Changing an antibody against a ribosome-associated heat shock protein

The surface this antibody Fv covers combines a helix, neighbouring strands and a long loop, mixing charged side chains with small nonpolar patches. It belongs to a ribosome-associated heat shock protein from Synergistales, implicated in recycling the 50S subunit.

The target sequence: MRLDKYLKLSCLVKRRSVAAEMIDAGAVRLNGRPVKPASDVSDGDIVSVAFPFRLVEARVISSDERALRRGEPAAEIVAERRLDPEKNPWDDQAESLQGGHK

The starting antibody: VH: QVQLVESGGGVVRPGRSLRLSCAASGFTFSSYGLNWVRQAPGKGLEWVAYILYDGKYQYYRDSVKGRFTISRDDSKNTLYLQMNSLRTEDTAVYYCARRIATTDTVTGTWKYGMVWGLGTTVTVSS VL: DIVMTQSPLSLSVTPGEPASISCRSSQSDDDLGGDSPLDWYLQKPGHSPQLLIYLASDRASGVPDRFSGSGSGTEYTLKISRVEAEDVGVYYCMQRQLFTRTFGQGTKLEIK

Folding the sequences together gives this model.
């Protein structure tokens, strides 16, 4: 399934156009790697979504469109953390913002 | 200490162009997105534009889209606003701004603030 | 663009009395991970704006606890439990969308 469609159908992002915009702006990663809206999503993948104040990571339970449209579970949230909305969410040197948090 | 210093304002006639600059210091400039915000005399705050931390995407309020261009030069730690086809309603003080985050190392909690420049004045009149 | 509507636009308060300012958004933005990214700012006369509240209810650094924010979706409120003379200025709400931002028109607070 296309990543932008998966994000919408899983309700990780409400609108598909917003999901595509987030992916294009580099706010979404799949298995830790940069992606395109058309990137293919498979069961067991880790989708990371950087919202302005929050990073959400989810495991893909199902990428089957029929199952998701029937309301079957799409994703399991496996991690959440707070973000600085102005900062690069993927920068390993983000420690300077956090004052040495680890 | 995060600092933002705007420059490039002036008095121009409608239809002319200006380029504003914002010199930044005290933070890793290339890691942050930045904003332009304006305030017309006696009026409220109005967001103008945002540029993503890597400069790849720019976002504008509808009233300036197609006329204004936000850009950044990370080698100079400088944010820009190119303003073309200026109108009288663009008359304002222009600020660059970013949110800052600090931690209290004793409590481990996050607190947020803002850094604003002092602004640069743009006057568009006949 | 989203429209942010503040009410009232002007407020005159006796020192020591409470004040309440509301902000209504034309659109709820629940594409932001369940957060309510609504800020409140105070611009004192002759100064740059300062952040008071972020995420609808969290106080910014150095902001006294007499300031409180609440709300979600399209309705938000800033309350000042006891207005002091230094609270004079213009209060703005600002809703952060994914990549854009929208200020309310402002509420001028004066002392009676």
């Amino acid at each position: 399934m296309r990543l932008d469609k998966y994000l919408k159908l899983s309700c990780l992002v409400k609108r598909r156009s917003v999901a595509a915009e987030m992916i294009d702006a580099g706010a979404v990663r799949l298995n830790g790697r940069p992606v395109k809206p058309a990137s293919d999503v498979s069961d067991g993948d880790i989708v990371s979504v950087a919202f302005p104040f929050r990073l959400v990571e989810a495991r893909v339970i199902s990428s089957d469109e029929r199952a998701l449209r029937r309301g079957e579970p799409a994703a399991e949230i496996v991690a959440e953390r707070r973000l600085d909305p102005e900062k690069n969410p993927w920068d390993d040197q983000a420690e300077s913002l956090q004052g040495g948090h680890k | 200490q995060v600092q933002l210093v705007e420059s490039g304002g002036g008095v121009v006639r409608p239809g002319r162009s200006l380029r504003l600059s914002c010199a930044a210091s005290g933070f890793t400039f290339s890691s942050y997105g930045l904003n332009w915000v304006r305030q017309a005399p006696g009026k409220g705050l109005e967001w103008v534009a945002y540029i993503l931390y890597d400069g790849k995407y720019q976002y504008y309020r509808d009233s300036v889209k197609g006329r204004f261009t936000i850009s950044r030069d990370d080698s100079k730690n400088t944010l820009y606003l190119q303003m073309n086809s200026l109108r009288t309603e663009d008359t304002a003080v222009y600020y660059c701004a970013r949110r800052i985050a600090t931690t209290d190392t004793v409590t481990g909690t996050w607190k947020y603030g803002m850094v604003w420049g002092l602004g640069t004045t743009v006057t568009v009149s006949s | 663009d989203i429209v942010m509507t503040q009410s009232p636009l002007s407020l005159s308060v006796t020192p020591g009395e409470p004040a309440s300012i509301s902000c209504r958004s034309s659109q709820s933005d629940d594409d932001l991970g369940g957060d309510s990214p609504l800020d409140w700012y105070l611009q004192k006369p002759g100064h740059s704006p300062q952040l008071l509240i972020y995420l609808a209810s969290d106080r910014a650094s150095g902001v006294p606890d007499r300031f409180s924010g609440s709300g979600s979706g399209t309705e938000y409120t800033l309350k000042i439990s006891r207005v002091e003379a230094e609270d004079v200025g213009v209060y703005y709400c600002m809703q952060r969308q994914l990549f854009t931002r929208t200020f309310g028109q402002g509420t001028k607070l004066e002392i009676k």

All structures and outcomes here are computed, so they describe predicted interface quality that no experiment has checked. Residues are numbered sequentially along each chain, without an antibody numbering scheme. Each mutant is built from and compared with the baseline, the best design so far.

What happens when heavy-chain Trp110Tyr joins light-chain Phe99Tyr? The mutant ranks better and becomes the baseline. Heavy-chain Trp110 lies against target Leu97, Gln98 and His101, whereas the smaller tyrosine meets Arg82, Leu83 and Asp84. Heavy-chain Tyr112 also picks up target Phe53 and Pro85. The light-chain ring keeps its contacts with target Glu21 and Ala25, so the visible rearrangement is in the heavy chain, but neither change is tested alone.

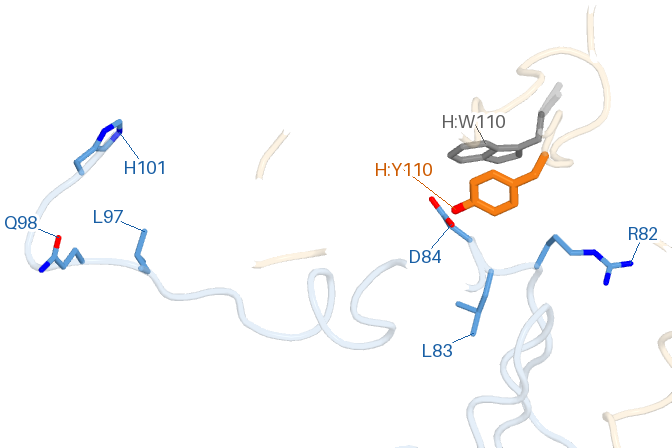
Heavy-chain Trp110Tyr, with the old side chain in gray, the new in orange, and target residues including Arg82, Asp84 and Leu97 in blue. Only one of the repeated predictions is pictured each time, with dashes for its possible hydrogen bonds; the description keeps to bonds found in a majority of the models.

How does heavy-chain Tyr57Lys fare? It brings a large predicted gain and is carried forward. The tyrosine touches target Asp24 and Ala25 and hydrogen-bonds to the Asp24 backbone. Lysine keeps only the side-by-side contact with Asp24, while heavy-chain Tyr50 settles against target Glu86. A positive charge beside the acidic aspartate plausibly outweighs the lost bond.

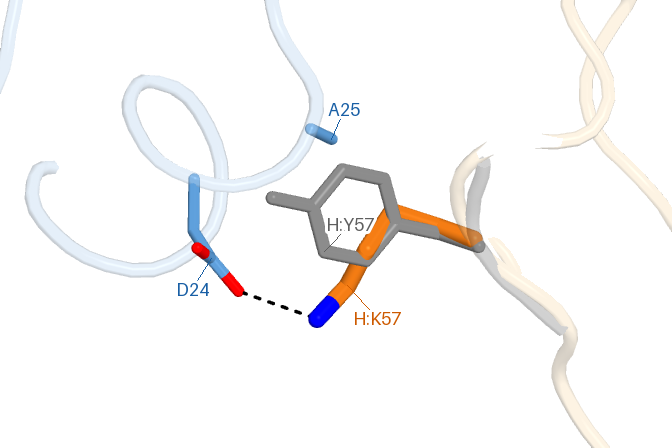
Heavy-chain Tyr57Lys with target Asp24 and Ala25.

Does removing a nearby charge through heavy-chain Asp54Asn matter? The ranking hardly moves, and the baseline stays. Aspartate has no stable partner on the target, whereas asparagine hydrogen-bonds to the backbone of target Ala25. Heavy-chain Lys57 and Tyr59 also reach target Glu21, so extra contacts need not mean a better design.

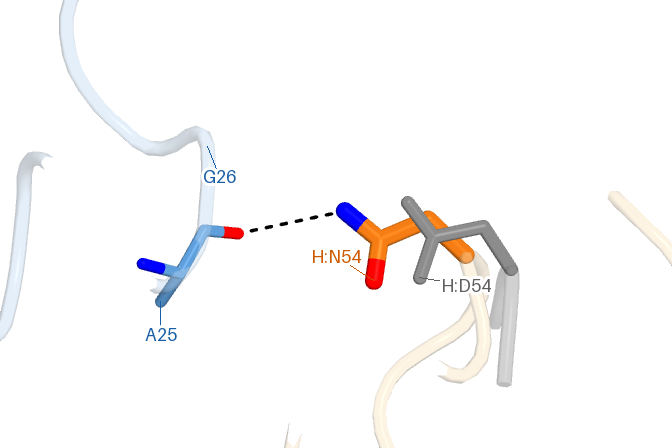
Heavy-chain Asp54Asn with target Ala25 and Gly26.

What about heavy-chain Tyr50Arg with light-chain Leu32Pro? This pair scores far below the baseline. Arginine replaces tyrosine's contact with target Glu86 by a salt bridge, but heavy-chain Asn35 and Arg99 lose their hydrogen bonds to that glutamate. Proline trades leucine's contact with target Pro52 for Val18, Met22 and Phe51, and light-chain Asp31 loses its salt bridge to target Arg15. Either disturbance could be responsible.

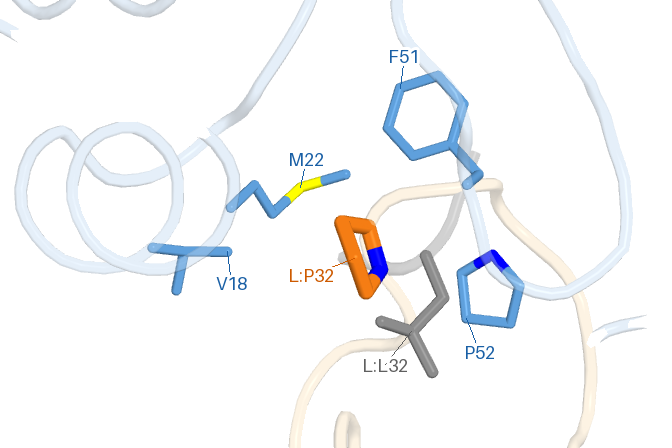
Light-chain Leu32Pro with target Val18, Met22, Phe51 and Pro52.

Where do heavy-chain Tyr110Met and light-chain Asp31Glu leave the design? About level, and neither is kept. In this baseline the tyrosine only grazes target Leu97, so methionine, which finds no lasting contact, gives up little. Glutamate loses target Val18 but preserves aspartate's salt bridge to Arg15.

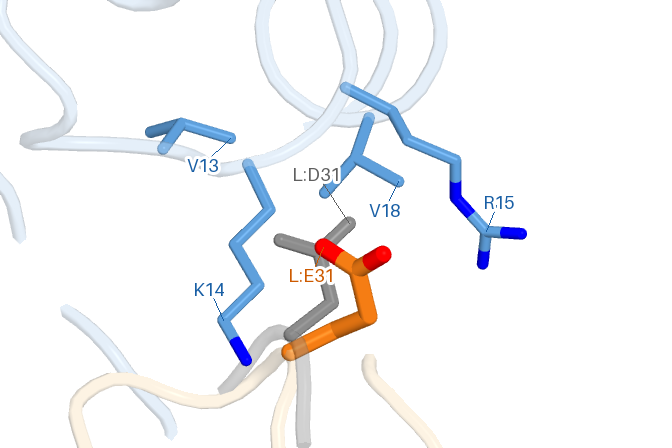
Light-chain Asp31Glu with target Lys14, Arg15 and Val18.

What follows from heavy-chain Arg99Lys plus light-chain Tyr99Ala? A large predicted loss. In the baseline, the arginine rests against target Phe53, Pro85 and Glu86, with a backbone hydrogen bond to Glu86, and the tyrosine covers target Glu21 and Ala25. The mutant cannot be placed reliably on the target, so blaming either smaller side chain is conjecture.

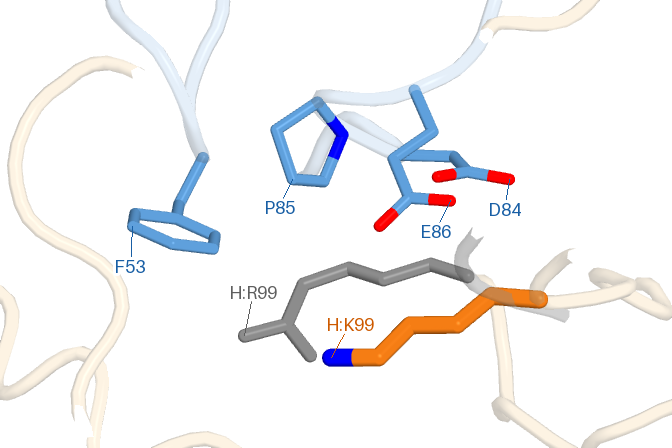
Heavy-chain Arg99Lys with target Phe53, Pro85 and Glu86.

What if aromatic rings become branched chains, through heavy-chain Tyr53Leu and Tyr112Ile? The mutant ranks far worse. Heavy-chain Tyr53 normally lies against target Asn88 and Pro89, while heavy-chain Tyr112 touches target Asp84 and hydrogen-bonds to the Leu83 backbone. The replacements offer neither a flat face nor a hydroxyl, which may matter, but their modelled position is too uncertain to read.

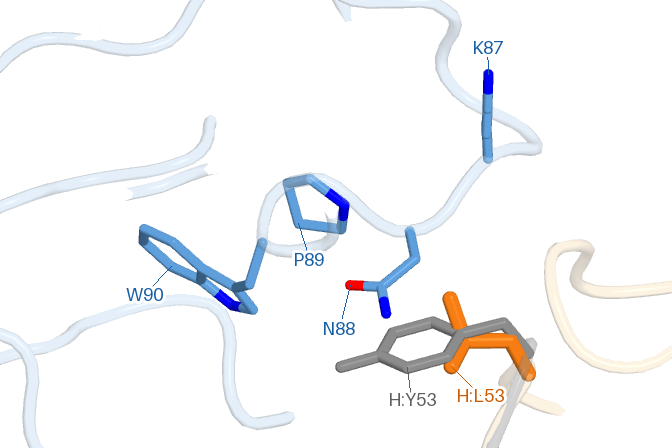
Heavy-chain Tyr53Leu with target Lys87, Asn88, Pro89 and Trp90.

How does the design respond to light-chain Asp31Tyr and Arg96Leu? It scores above the baseline, and both changes are kept. Tyrosine stays against target Arg15 and Val18 without aspartate's salt bridge, and light-chain Asp30 takes over the pairing with Arg15. Leucine retains target Pro85 but gives up arginine's contact with Phe53 and salt bridge to Glu86. Nonpolar surface may suit valine and proline, provided other residues satisfy the nearby charges.

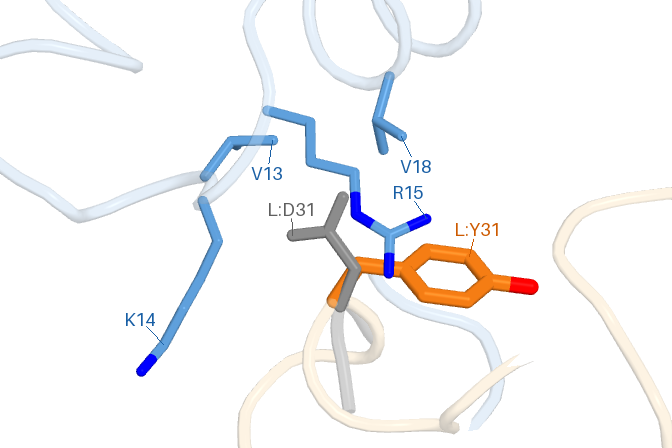
Light-chain Asp31Tyr with target Lys14, Arg15 and Val18.

What does heavy-chain Tyr53Lys do alone? It is expected to hurt badly. Lysine keeps target Asn88 but loses Pro89, and light-chain Leu55 and Leu96 come away from target Arg82 and Pro85. A flexible, charged chain seems a poor substitute for the ring here.

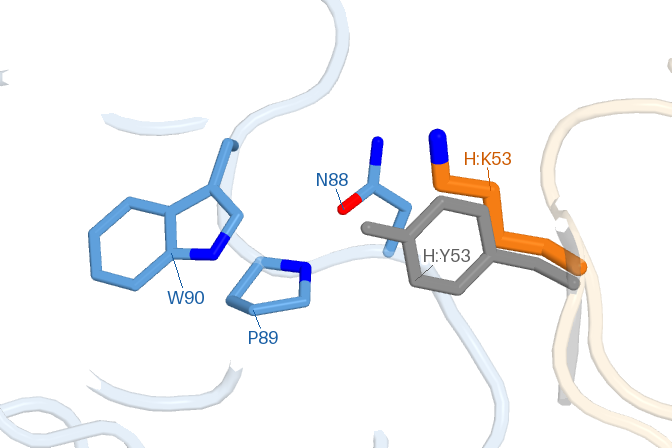
Heavy-chain Tyr53Lys with target Asn88, Pro89 and Trp90.

And heavy-chain Tyr53Asn together with light-chain Leu98Trp? This mutant falls far below the baseline, with no trustworthy arrangement of the complex. The leucine normally nestles among target Val18, Glu21, Met22 and Pro52, where tryptophan may be too bulky. Losing the heavy-chain ring beside target Asn88 and Pro89 could equally explain the result.

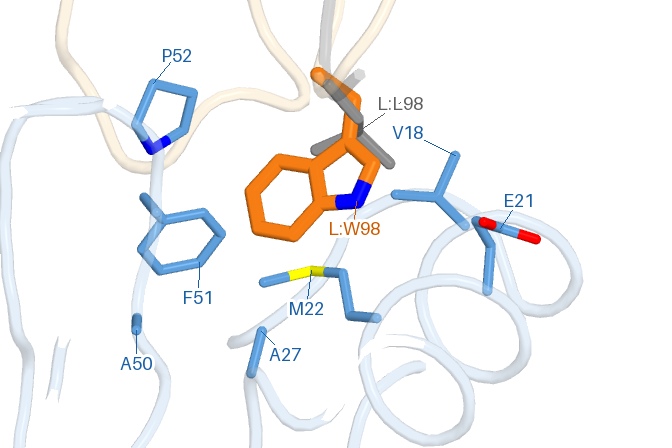
Light-chain Leu98Trp with target Val18, Glu21, Met22 and Pro52.

Does the added methyl of heavy-chain Ser31Thr register? The mutant ranks about the same and is set aside. Serine's hydrogen bond to target Asp91 disappears, but the bond between its backbone and that of target Asn88 survives, suggesting that the Asp91 bond contributes little.

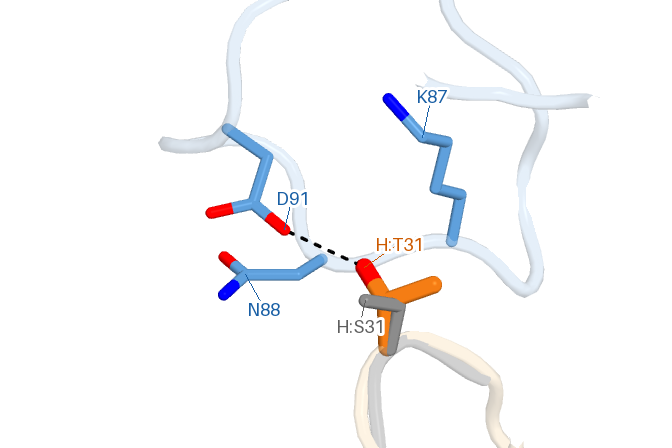
Heavy-chain Ser31Thr with target Lys87, Asn88 and Asp91.

What comes of heavy-chain Tyr32Trp with light-chain Gln27Leu? No clear predicted gain or loss, so the baseline holds. Tryptophan extends tyrosine's contact with target Lys87 to Asp84 and Glu86, and light-chain Asp30 gains a salt bridge to target Lys14. Leucine, like glutamine, merely brushes target Arg15. The contacts do not explain why these additions bring nothing.

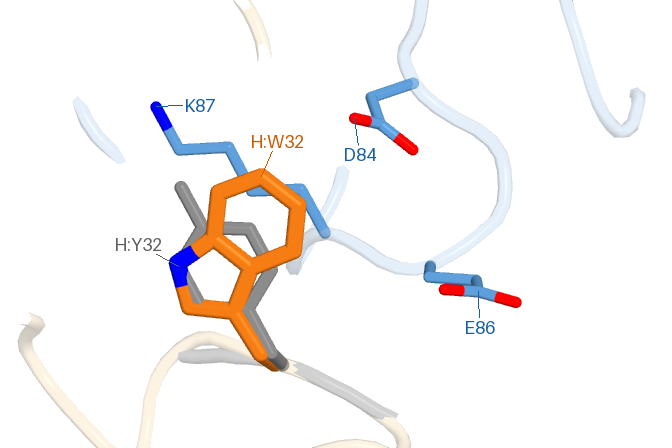
Heavy-chain Tyr32Trp with target Asp84, Glu86 and Lys87.

How about a smaller ring, heavy-chain Tyr32His? It scores level with the baseline and is not kept. Histidine still meets target Lys87, and heavy-chain Arg99 adds target Phe53. This position appears to accept rings of different sizes.

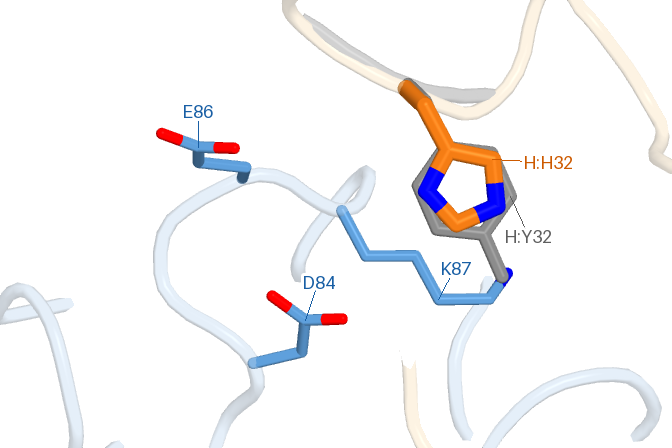
Heavy-chain Tyr32His with target Asp84, Glu86 and Lys87.

What is the effect of heavy-chain Gly33Arg? The mutant ranks worse. Glycine's backbone bond to target Glu86 persists, and arginine adds contact with Glu86 and a hydrogen bond to the Pro85 backbone. However, heavy-chain Asn35 and Tyr50 both lose their hold on that glutamate, probably because the long side chain crowds an occupied site.

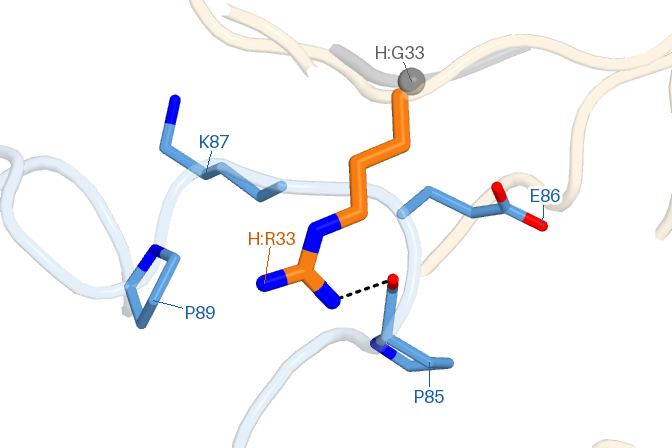
Heavy-chain Gly33Arg with target Pro85, Glu86, Lys87 and Pro89.

What if light-chain Tyr31Asp and Tyr99Phe restore the starting residues? The result is about even, and the tyrosines stay. Aspartate regains its salt bridge to target Arg15 as light-chain Asp30 loses its own, and phenylalanine still covers target Glu21 and Ala25. This hints that light-chain Arg96Leu and heavy-chain Trp110Tyr matter more in the earlier pairs, though neither is strictly isolated.

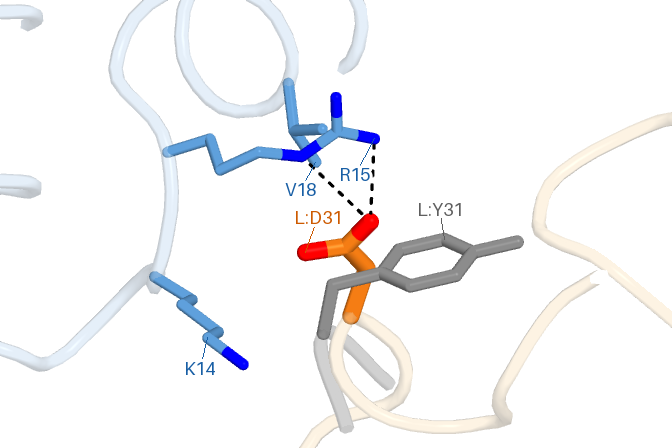
Light-chain Tyr31Asp with target Lys14, Arg15 and Val18.

Where does heavy-chain Tyr110Thr land? Roughly alongside the baseline, which remains. Tyrosine now lies against target Leu97 and Gln98, while threonine has no persistent partner, and heavy-chain Tyr112 loses its hydrogen bonds to the backbones of target Leu83 and Asp84. These contacts appear dispensable in this setting.

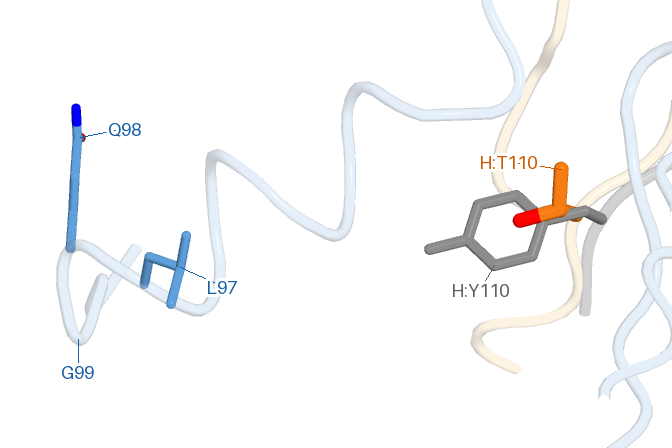
Heavy-chain Tyr110Thr with target Leu97, Gln98 and Gly99.

How does heavy-chain Leu52Ser compare? It is a predicted loss. Leucine covers target Ala25, whereas the short, polar serine makes no stable contact. Heavy-chain Lys57 moves against that alanine, but apparently cannot replace the nonpolar fit.

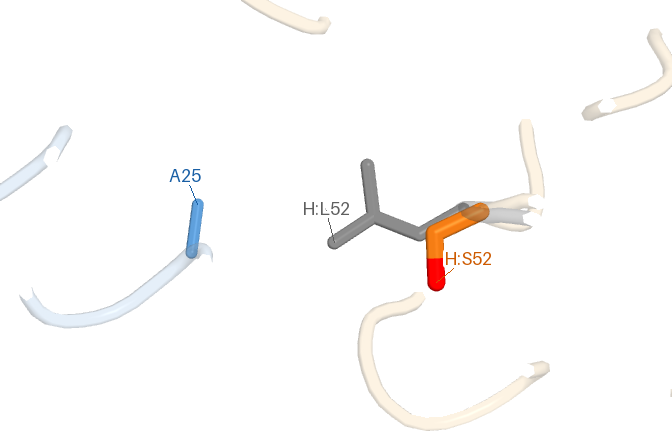
Heavy-chain Leu52Ser with target Ala25.

What do heavy-chain Ser31Lys and Tyr53Pro do together? They rank about equal to the baseline and are not adopted. Lysine keeps the backbone bond to target Asn88 and turns serine's hydrogen bond with Asp91 into a salt bridge. Proline retains target Asn88 but loses Pro89, and heavy-chain Tyr59 gains a hydrogen bond to target Glu21. Either proline is tolerated or the new interactions offset its cost.

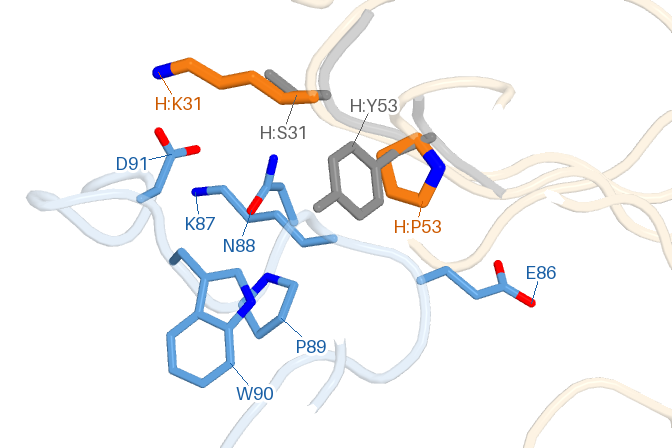
Heavy-chain Ser31Lys and Tyr53Pro with target Asn88, Pro89 and Asp91.

The best design therefore carries heavy-chain Tyr57Lys and Trp110Tyr with light-chain Asp31Tyr, Arg96Leu and Phe99Tyr. It ranks far better than the start, and its interface is predicted with confidence.

Its sequence: VH: QVQLVESGGGVVRPGRSLRLSCAASGFTFSSYGLNWVRQAPGKGLEWVAYILYDGKKQYYRDSVKGRFTISRDDSKNTLYLQMNSLRTEDTAVYYCARRIATTDTVTGTYKYGMVWGLGTTVTVSS VL: DIVMTQSPLSLSVTPGEPASISCRSSQSDDYLGGDSPLDWYLQKPGHSPQLLIYLASDRASGVPDRFSGSGSGTEYTLKISRVEAEDVGVYYCMQLQLYTRTFGQGTKLEIK

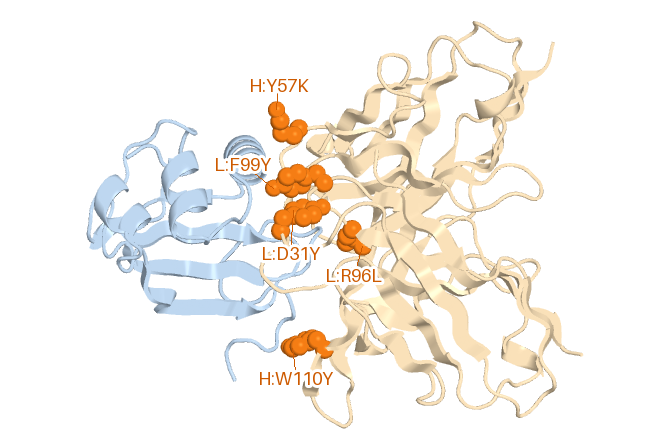
The final complex, with the target in pale blue, the antibody in pale orange, and side chains that differ from the start as orange spheres.

What, then, does this target want from a binder? Along its helix, the predictions favor lysine at heavy-chain 57 beside target Asp24, and a nonpolar side chain at heavy-chain 52 over target Ala25. Along its long loop, they favor tyrosine at heavy-chain 53 against target Asn88 and Pro89, and probably leucine at light-chain 96 against target Pro85. They also favor glycine at heavy-chain 33, which leaves room for heavy-chain Asn35, Tyr50 and Arg99 and light-chain Arg101 around target Glu86.

Heavy-chain 31, 32, 54 and 110 and light-chain 31 tolerate the alternatives tried. Heavy-chain Tyr50, Arg99 and Tyr112, light-chain Leu32 and Leu98, and a ring at light-chain 99 look safest left in place, although that evidence comes from paired changes. The predictions argue most directly against lysine at heavy-chain 53, serine at heavy-chain 52, and an added arginine that displaces the existing partners of target Glu86.